Scientist: This nanobody covers a largely hydrophobic surface formed by two helices and both chain ends of an HTH domain-containing protein from Clostridium chauvoei.

The target is: MTGRVLIILRILSDKKIHTLEELSYKSEIPSSTIRRYINSFKDFGVEIESTRGPYGGYILKKFYYM

The starting binder is: QVQLVESGGGLVQAGGSLRLSCAASGRTSDIFKMGWFRQAQGKEREFVATIITISGRTYYTNSVKGRFTISRDDATNTVYLQMNSLKPEDTAIYYCAARPLYYDDDSGRIVSETYWGQGTQVTVSS

Backbone model:
């Protein structure tokens, strides 16, 4: 079993853009929860870039241990 | 809450081999990386090897490259350190470490802290 934060990081580890809906569907984690995780990554030093739009996307830019 | 139990230490002659094991229990689903550190008498604890759980990537300190291999069994949450071509300079207490990554609802933050085992002695005689 893999923890919820680690599931999101694993999906993002391909360094491609993923929409919030795609992240939610693939992880089975609610979108609102994923937003909280991503906002918290900034304080932890994980660099995730977001894009605008109705389905907003995320891309992992930098995490030293990946 | 993660508990770590090391095993496999002992006395071995230079050039010999040992395999250390570290079994993790408790909240193991959040473990992001596991690894080994060592502490020789009168010295500070130093990094030896680590493995990243979600990618399988491994990292080693230079003095053990080519001699030591870290691996992990996901099914048992156990990490191994295969130590070959041992030298007297490898004599130390070897500690298993695990570092989880999880979101703490109470604090609203990502939490990451290191858990340590009690250590296992490795002694390499010349």
């Amino acid at each position: 079993m893999t923890g919820r934060v680690l599931i999101i990081l694993r999906i993002l580890s391909d360094k491609k853009i993923h929409t919030l809906e795609e992240l939610s569907y693939k992880s089975e984690i609610p979108s609102s929860t994923i937003r909280r995780y991503i906002n918290s990554f900034k304080d932890f030093g994980v660099e995730i870039e977001s894009t605008r739009g109705p389905y907003g996307g995320y891309i992992l830019k930098k995490f030293y241990y990946m | 809450q993660v508990q770590l139990v090391e095993s496999g230490g002992g006395l071995v002659q230079a050039g010999g081999s040992l395999r250390l094991s570290c079994a993790a229990s408790g909240r193991t689903s959040d473990i992001f990386k596991m690894g080994w550190f060592r502490q020789a008498q009168g010295k500070e604890r130093e990094f030896v090897a680590t493995i990243i759980t979600i990618s399988g990537r491994t990292y080693y300190t230079n003095s053990v490259k080519g001699r030591f291999t870290i691996s992990r069994d996901d099914a048992t949450n156990t990490v191994y350190l295969q130590m070959n071509s041992l030298k007297p300079e490898d004599t130390a207490i070897y500690y298993c470490a695990a570092r989880p990554l999880y979101y703490d609802d109470d604090s609203g933050r990502i939490v990451s802290e290191t858990y340590w085992g009690q250590g296992t002695q490795v002694t390499v005689s010349s």

Colleague: Every structure and binding outcome here is predicted by computation, not measured. Numbering is sequential along each chain, without an antibody scheme.

Scientist: Step one is Y103K. In CDR3, binder Tyr103 rests against target Arg36, Tyr37 and Ser40. What happens?

Colleague: It is inferior by the score, so the start remains our working design. Lysine keeps only target Tyr37, probably lacking the ring's breadth to cover that helix.

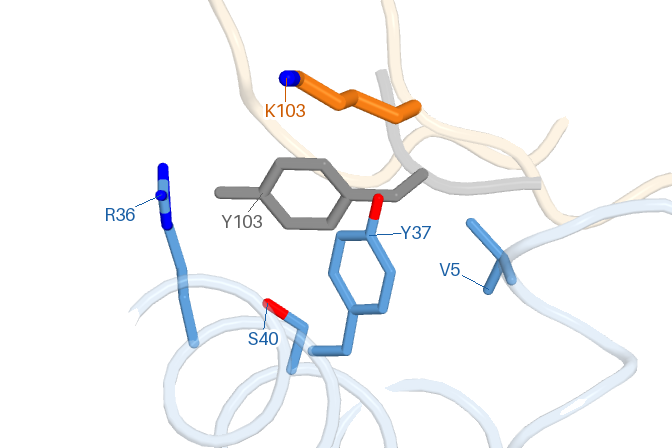
Y103K near target Arg36, Tyr37 and Ser40, with the old side chain gray, the new orange and target residues blue. Throughout, dashed lines are the polar contacts of just the one model drawn; the text counts only contacts that most of the models share.

Scientist: And I31F, where CDR1's Ile31 grazes target Leu6?

Colleague: By the score, it is inferior. Phenylalanine also just grazes that leucine, while binder Phe32 loses target Tyr65, so the bulk may disturb its neighbor.

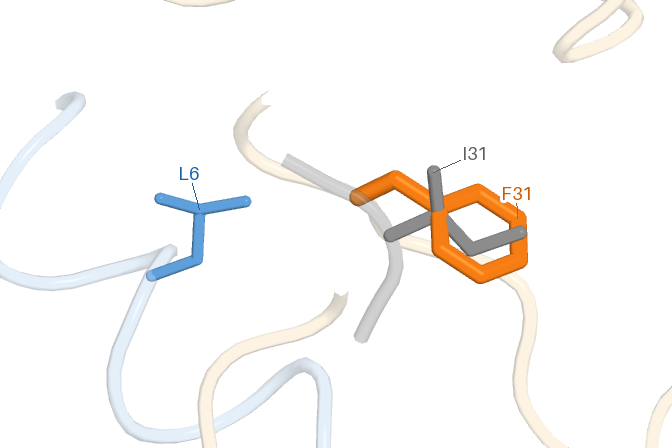
I31F beside target Leu6.

Scientist: P100L replaces a CDR3 proline with no lasting target contact.

Colleague: This is superior by the score and becomes the working design. Leucine makes no lasting contact either, but binder Leu101 gains target Val5 as binder Tyr103 loses target Ser40. Removing proline may let the loop settle differently.

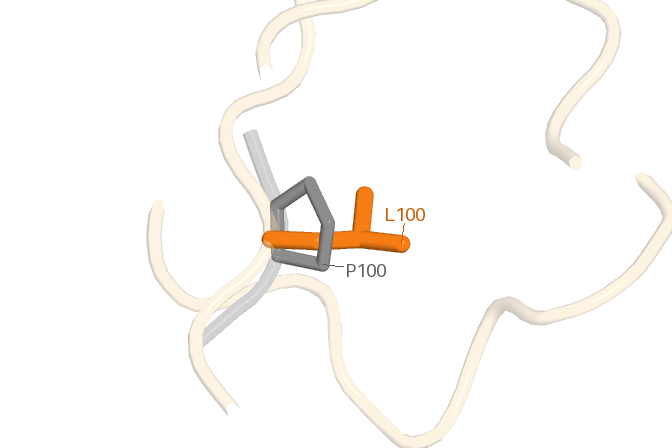
P100L, with no target residue close enough to draw.

Scientist: What about S29Q/Y59K? Binder Ser29 touches target Thr2 and shares a backbone hydrogen bond with target Gly3; CDR2's Tyr59 leans on target Tyr65.

Colleague: The score is about level, so neither is kept. Gln29 retains the bond and covers target Met1 through Gly3, while Lys59 only brushes target Met66. Gains and losses may cancel.

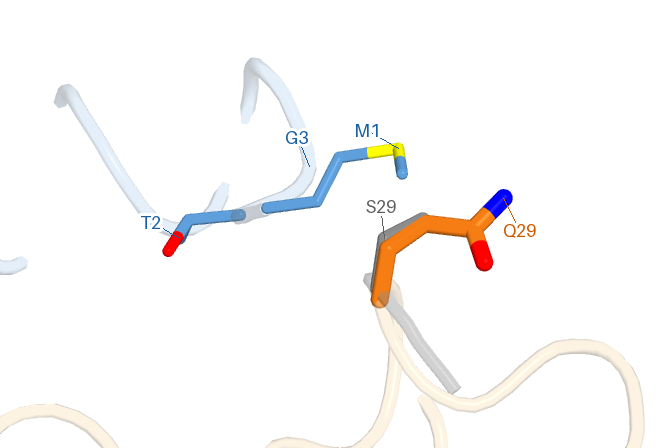
S29Q beside target Met1, Thr2 and Gly3.

Scientist: Next is D30Y/Y103E/I110F. Binder Asp30 skims target Gly3 and Leu6, Tyr103 meets target Arg36 and Tyr37, and CDR3's Ile110 nestles among target Val5, Ser40, Phe41 and Phe44.

Colleague: That is far inferior by the score. Tyr30 lies against target Gly3, Phe110 adds target Tyr37, and Glu103 hydrogen-bonds to that tyrosine but loses target Arg36. Losing one ring or crowding in another could be responsible.

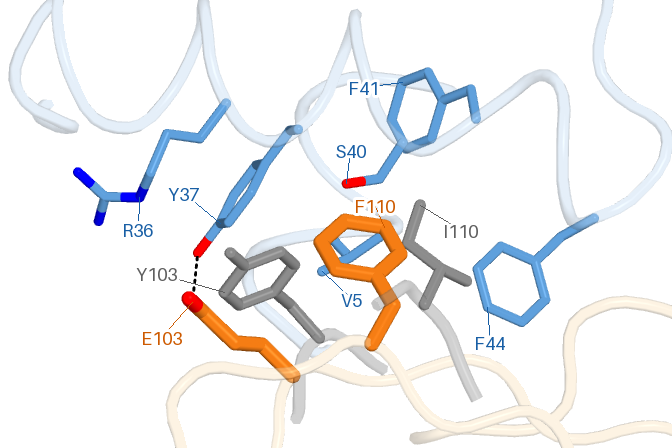
I110F and Y103E among target Val5, Arg36, Tyr37, Ser40, Phe41 and Phe44.

Scientist: How does I52M fare? CDR2's Ile52 sits against target Tyr65.

Colleague: Methionine is inferior by the score. It only skims target Phe63, suggesting that branched isoleucine fits here more snugly.

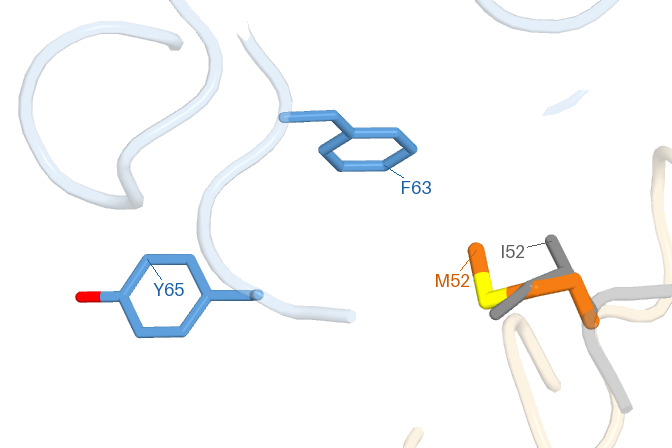
I52M near target Phe63 and Tyr65.

Scientist: Y103F/I110L alters the binder's ring on target Arg36 and Tyr37, and its isoleucine by target Phe41 and Phe44.

Colleague: The pair is inferior by the score. Leu110 keeps the same partners, Phe103 trades target Arg36 for Val5, and binder Leu101 loses target Leu6. The hydroxyl or the branching may matter.

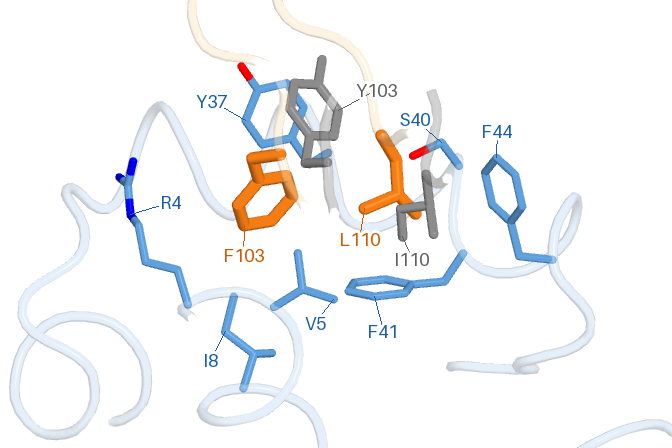
I110L and Y103F near target Val5, Tyr37, Ser40, Phe41 and Phe44.

Scientist: And I52R/Y102G? Binder Ile52 contacts target Tyr65, while Tyr102 hardly reaches target Val5.

Colleague: By the score, this step is inferior. Arg52 meets target Tyr65 and Met66, but the binder shifts and loses its backbone bond to target Gly3. Glycine might loosen CDR3, or arginine might displace the binder.

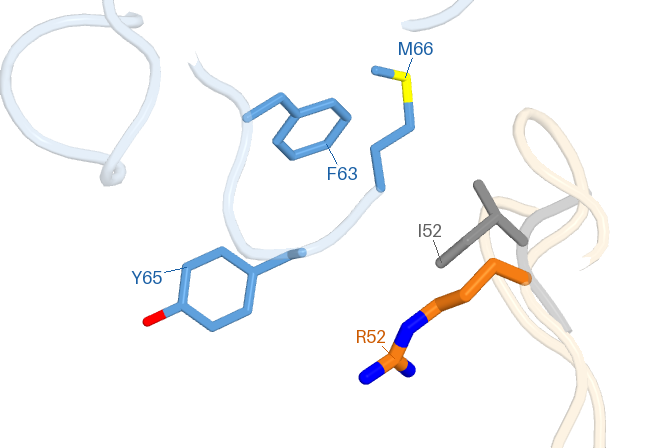
I52R beside target Phe63, Tyr65 and Met66.

Scientist: Y59Q/Y102P replaces two binder tyrosines, one on target Tyr65 and one brushing target Val5.

Colleague: It is far inferior by the score, and no reliable binding arrangement emerges. Proline could distort CDR3, but there are no contacts to judge from.

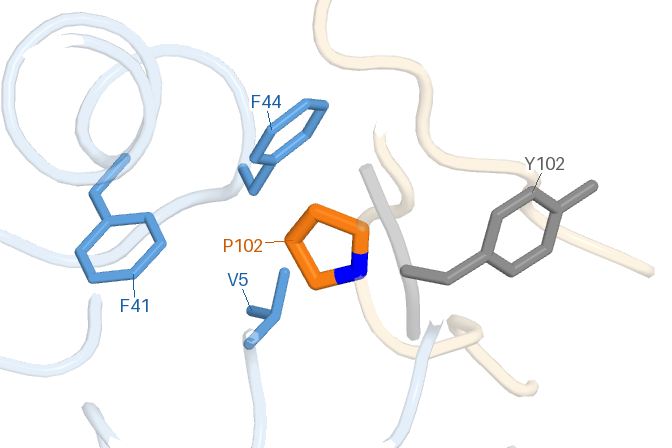
Y102P with target Val5, Phe41 and Phe44.

Scientist: What of D30Y alone, at the binder aspartate skimming target Gly3 and Leu6?

Colleague: The substitution is inferior by the score. Tyrosine settles on target Gly3, yet binder Lys33 loses target Tyr65. This edge may suit a small polar residue.

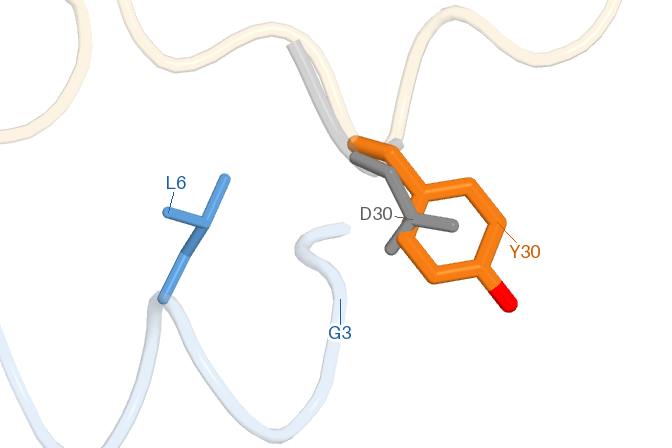
D30Y near target Gly3 and Leu6.

Scientist: Then L101Y? CDR3's Leu101 bridges target Val5, Leu6 and Phe44.

Colleague: Tyrosine is inferior by the score. It keeps target Phe44 and gains Phe63, but gives up Val5 and Leu6. The larger, more polar ring probably fits poorly between the helices.

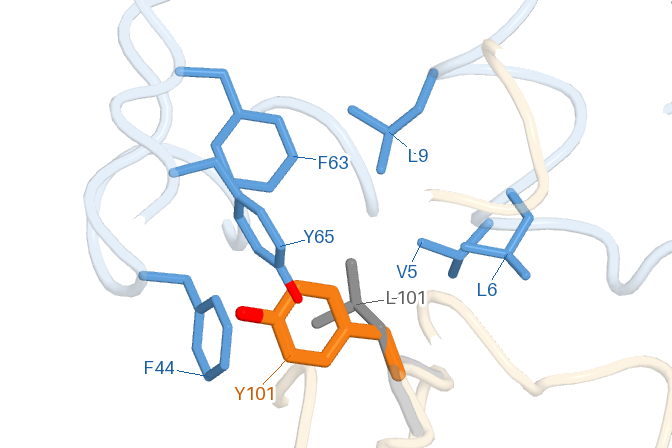
L101Y among target Val5, Leu6, Phe44 and Phe63.

Scientist: Now F32L/S55T. CDR1's Phe32 lies on target Leu6, Phe63 and Tyr65; CDR2's Ser55 has no persistent partner.

Colleague: The result is superior by the score, and both join the working design. Leu32 contacts target Leu6, Phe63 and Met66, and Thr55 grazes target Ser13 and Met66. Hydrogen bonds appear from binder Tyr59 to the target's Met66 backbone and from binder Arg99 to target Tyr65. Together, the substitutions may seat the target's tail better.

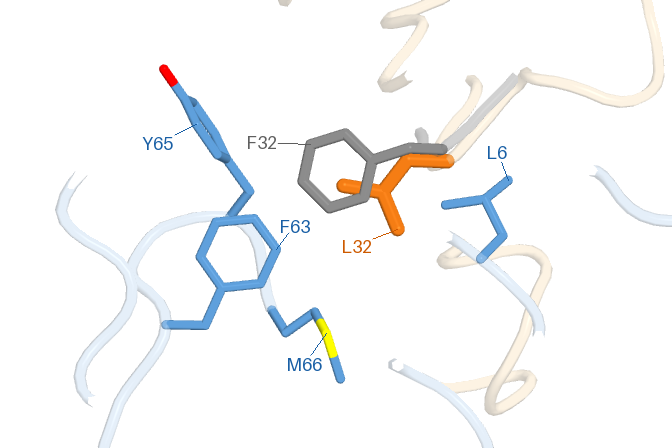
F32L against target Leu6, Phe63, Tyr65 and Met66.

Scientist: Y59I/S112W changes that hydrogen-bonding binder tyrosine and CDR3's Ser112, which touches target Phe44.

Colleague: By the score, it is far inferior. Ile59 has no lasting contact. Trp112 meets target Phe44, but binder Leu101 loses it, and binder Arg99 leaves target Tyr65. Tryptophan may crowd its neighbors.

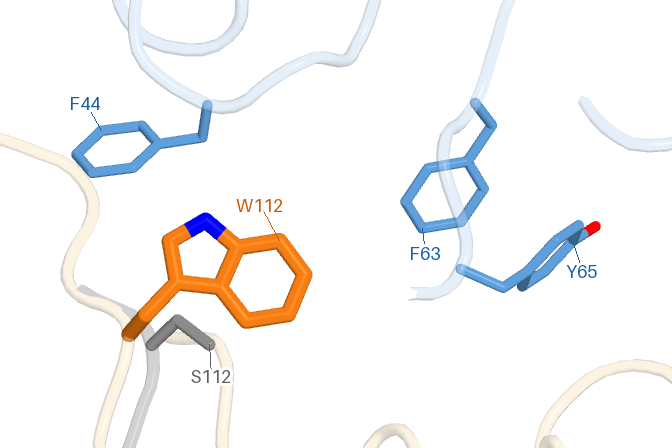
S112W near target Phe44, Phe63 and Tyr65.

Scientist: And S29A/L32V/R57K? Binder Ser29 holds target Thr2 and Gly3, Leu32 meets target Leu6, Phe63 and Met66, and CDR2's Arg57 brushes that methionine.

Colleague: This combination is inferior by the score. Ala29 preserves the backbone bond, but Val32 and Lys57 both miss target Met66, and both hydrogen bonds to the tail vanish. Valine may be too short.

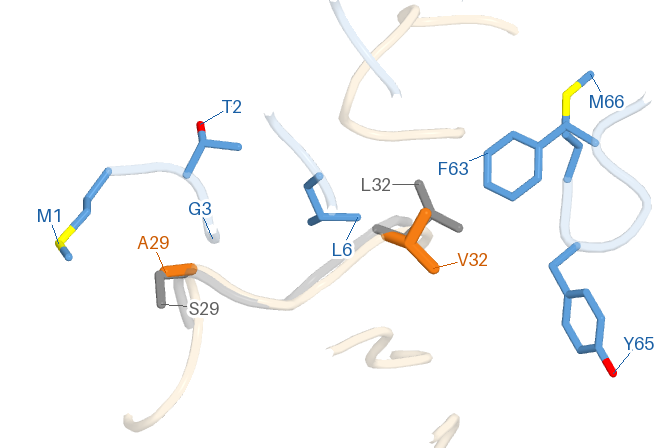
S29A and L32V with target Met1, Thr2, Gly3, Leu6, Phe63 and Met66.

Scientist: What about Y59R/R99V/G108F? Binder Tyr59 hydrogen-bonds to the target's Met66 backbone, Arg99 to target Tyr65, and the backbone of CDR3's Gly108 to target Ser40.

Colleague: It is superior by the score, so all three carry forward. Those bonds disappear: Arg59 has no stable partner, Val99 rests on target Tyr65, and Phe108 skims target Ser40. However, binder Lys33 now bonds to the backbone of target Tyr65, binder Ser112 meets that tyrosine, and binder Tyr103 regains target Arg36. The benefit may be indirect, and no single substitution can be credited.

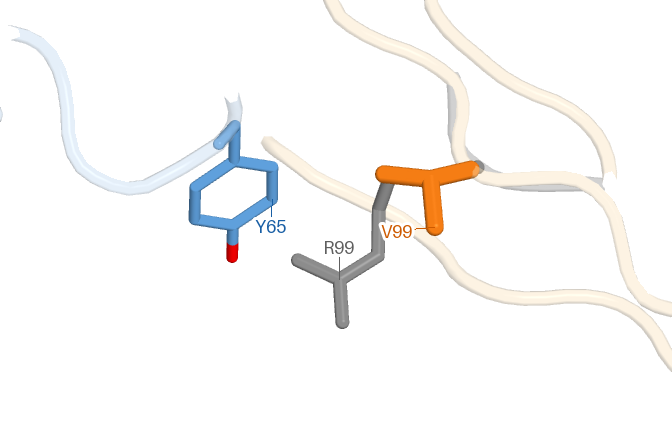
R99V beside target Tyr65.

Scientist: Next, Y103K/S112D. Binder Tyr103 covers target Arg36, Tyr37 and Ser40; Ser112 touches target Phe44 and hydrogen-bonds to target Tyr65.

Colleague: That pair is far inferior by the score, with no dependable placement on the target. Lysine is already unfavorable alone, and aspartate's charge beside aromatic rings may add to the cost.

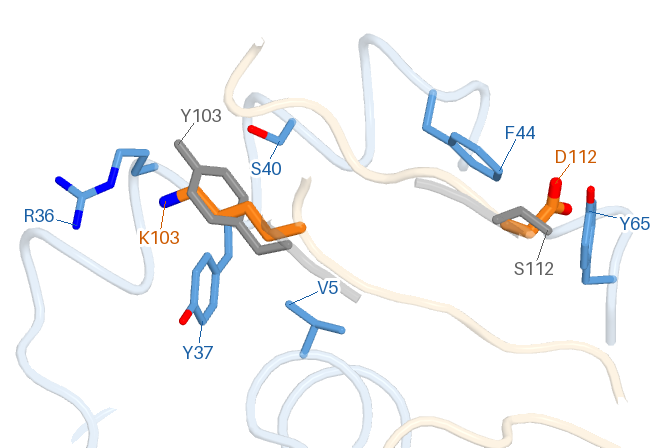
Y103K and S112D laid onto the working design's pose, near target Arg36, Tyr37, Ser40, Phe44 and Tyr65.

Scientist: And I54L/Y103F/S112T? CDR2's Ile54 touches target Leu6, Leu9, Arg10 and Met66, while binder Tyr103 and Ser112 have the partners just described.

Colleague: By the score, the trio is far inferior. Leu54 loses target Met66, Phe103 loses target Ser40, and neither Thr112 nor binder Lys33 hydrogen-bonds to target Tyr65. Several small mismatches may accumulate.

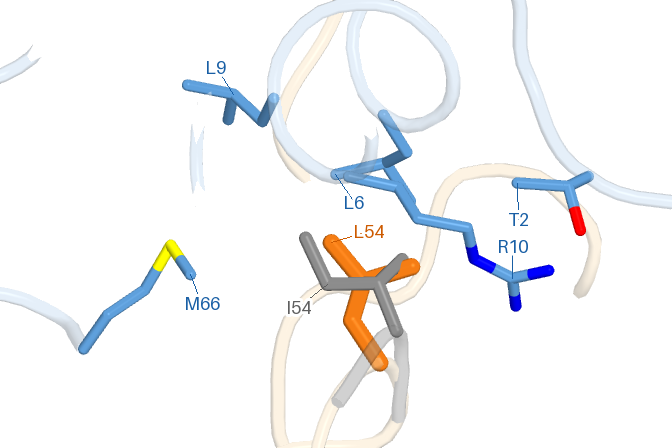
I54L near target Leu6, Leu9, Arg10 and Met66.

Scientist: Which design is best overall?

Colleague: The one carrying F32L/S55T/Y59R/R99V/P100L/G108F, which is far superior to the start by the score and has a confidently predicted interface.

Its sequence is: QVQLVESGGGLVQAGGSLRLSCAASGRTSDILKMGWFRQAQGKEREFVATIITITGRTRYTNSVKGRFTISRDDATNTVYLQMNSLKPEDTAIYYCAAVLLYYDDDSFRIVSETYWGQGTQVTVSS

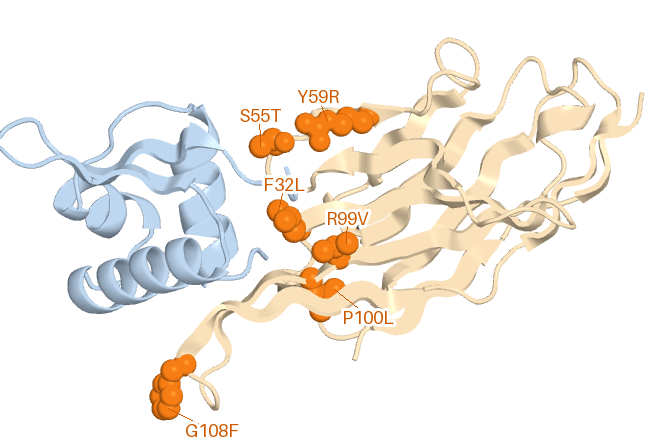
The final complex, with the target pale blue, the binder pale orange and side chains differing from the start as orange spheres.

Scientist: So what does this target want?

Colleague: The predictions favor closely fitted aliphatic side chains. Binder Leu32, Ile54 and Leu101 surround target Leu6, while binder Ile110 lies against target Val5, Phe41 and Phe44. They favor tyrosine at binder position 103, across target Arg36, Tyr37 and Ser40, and keep the backbone bond from binder position 29 to target Gly3. The target's tail takes hydrophobic contact from binder Ile52 and Val99, and hydrogen bonds from binder Lys33 and the small Ser112. Behind the interface, leucine is preferred to proline at binder position 100.

In the binder, they disfavor the aromatic replacements at 30, 31 and 101, methionine at 52 and lysine at 103. Even conservative changes at 54, 110 and 112 look risky, though that evidence comes only from combined substitutions.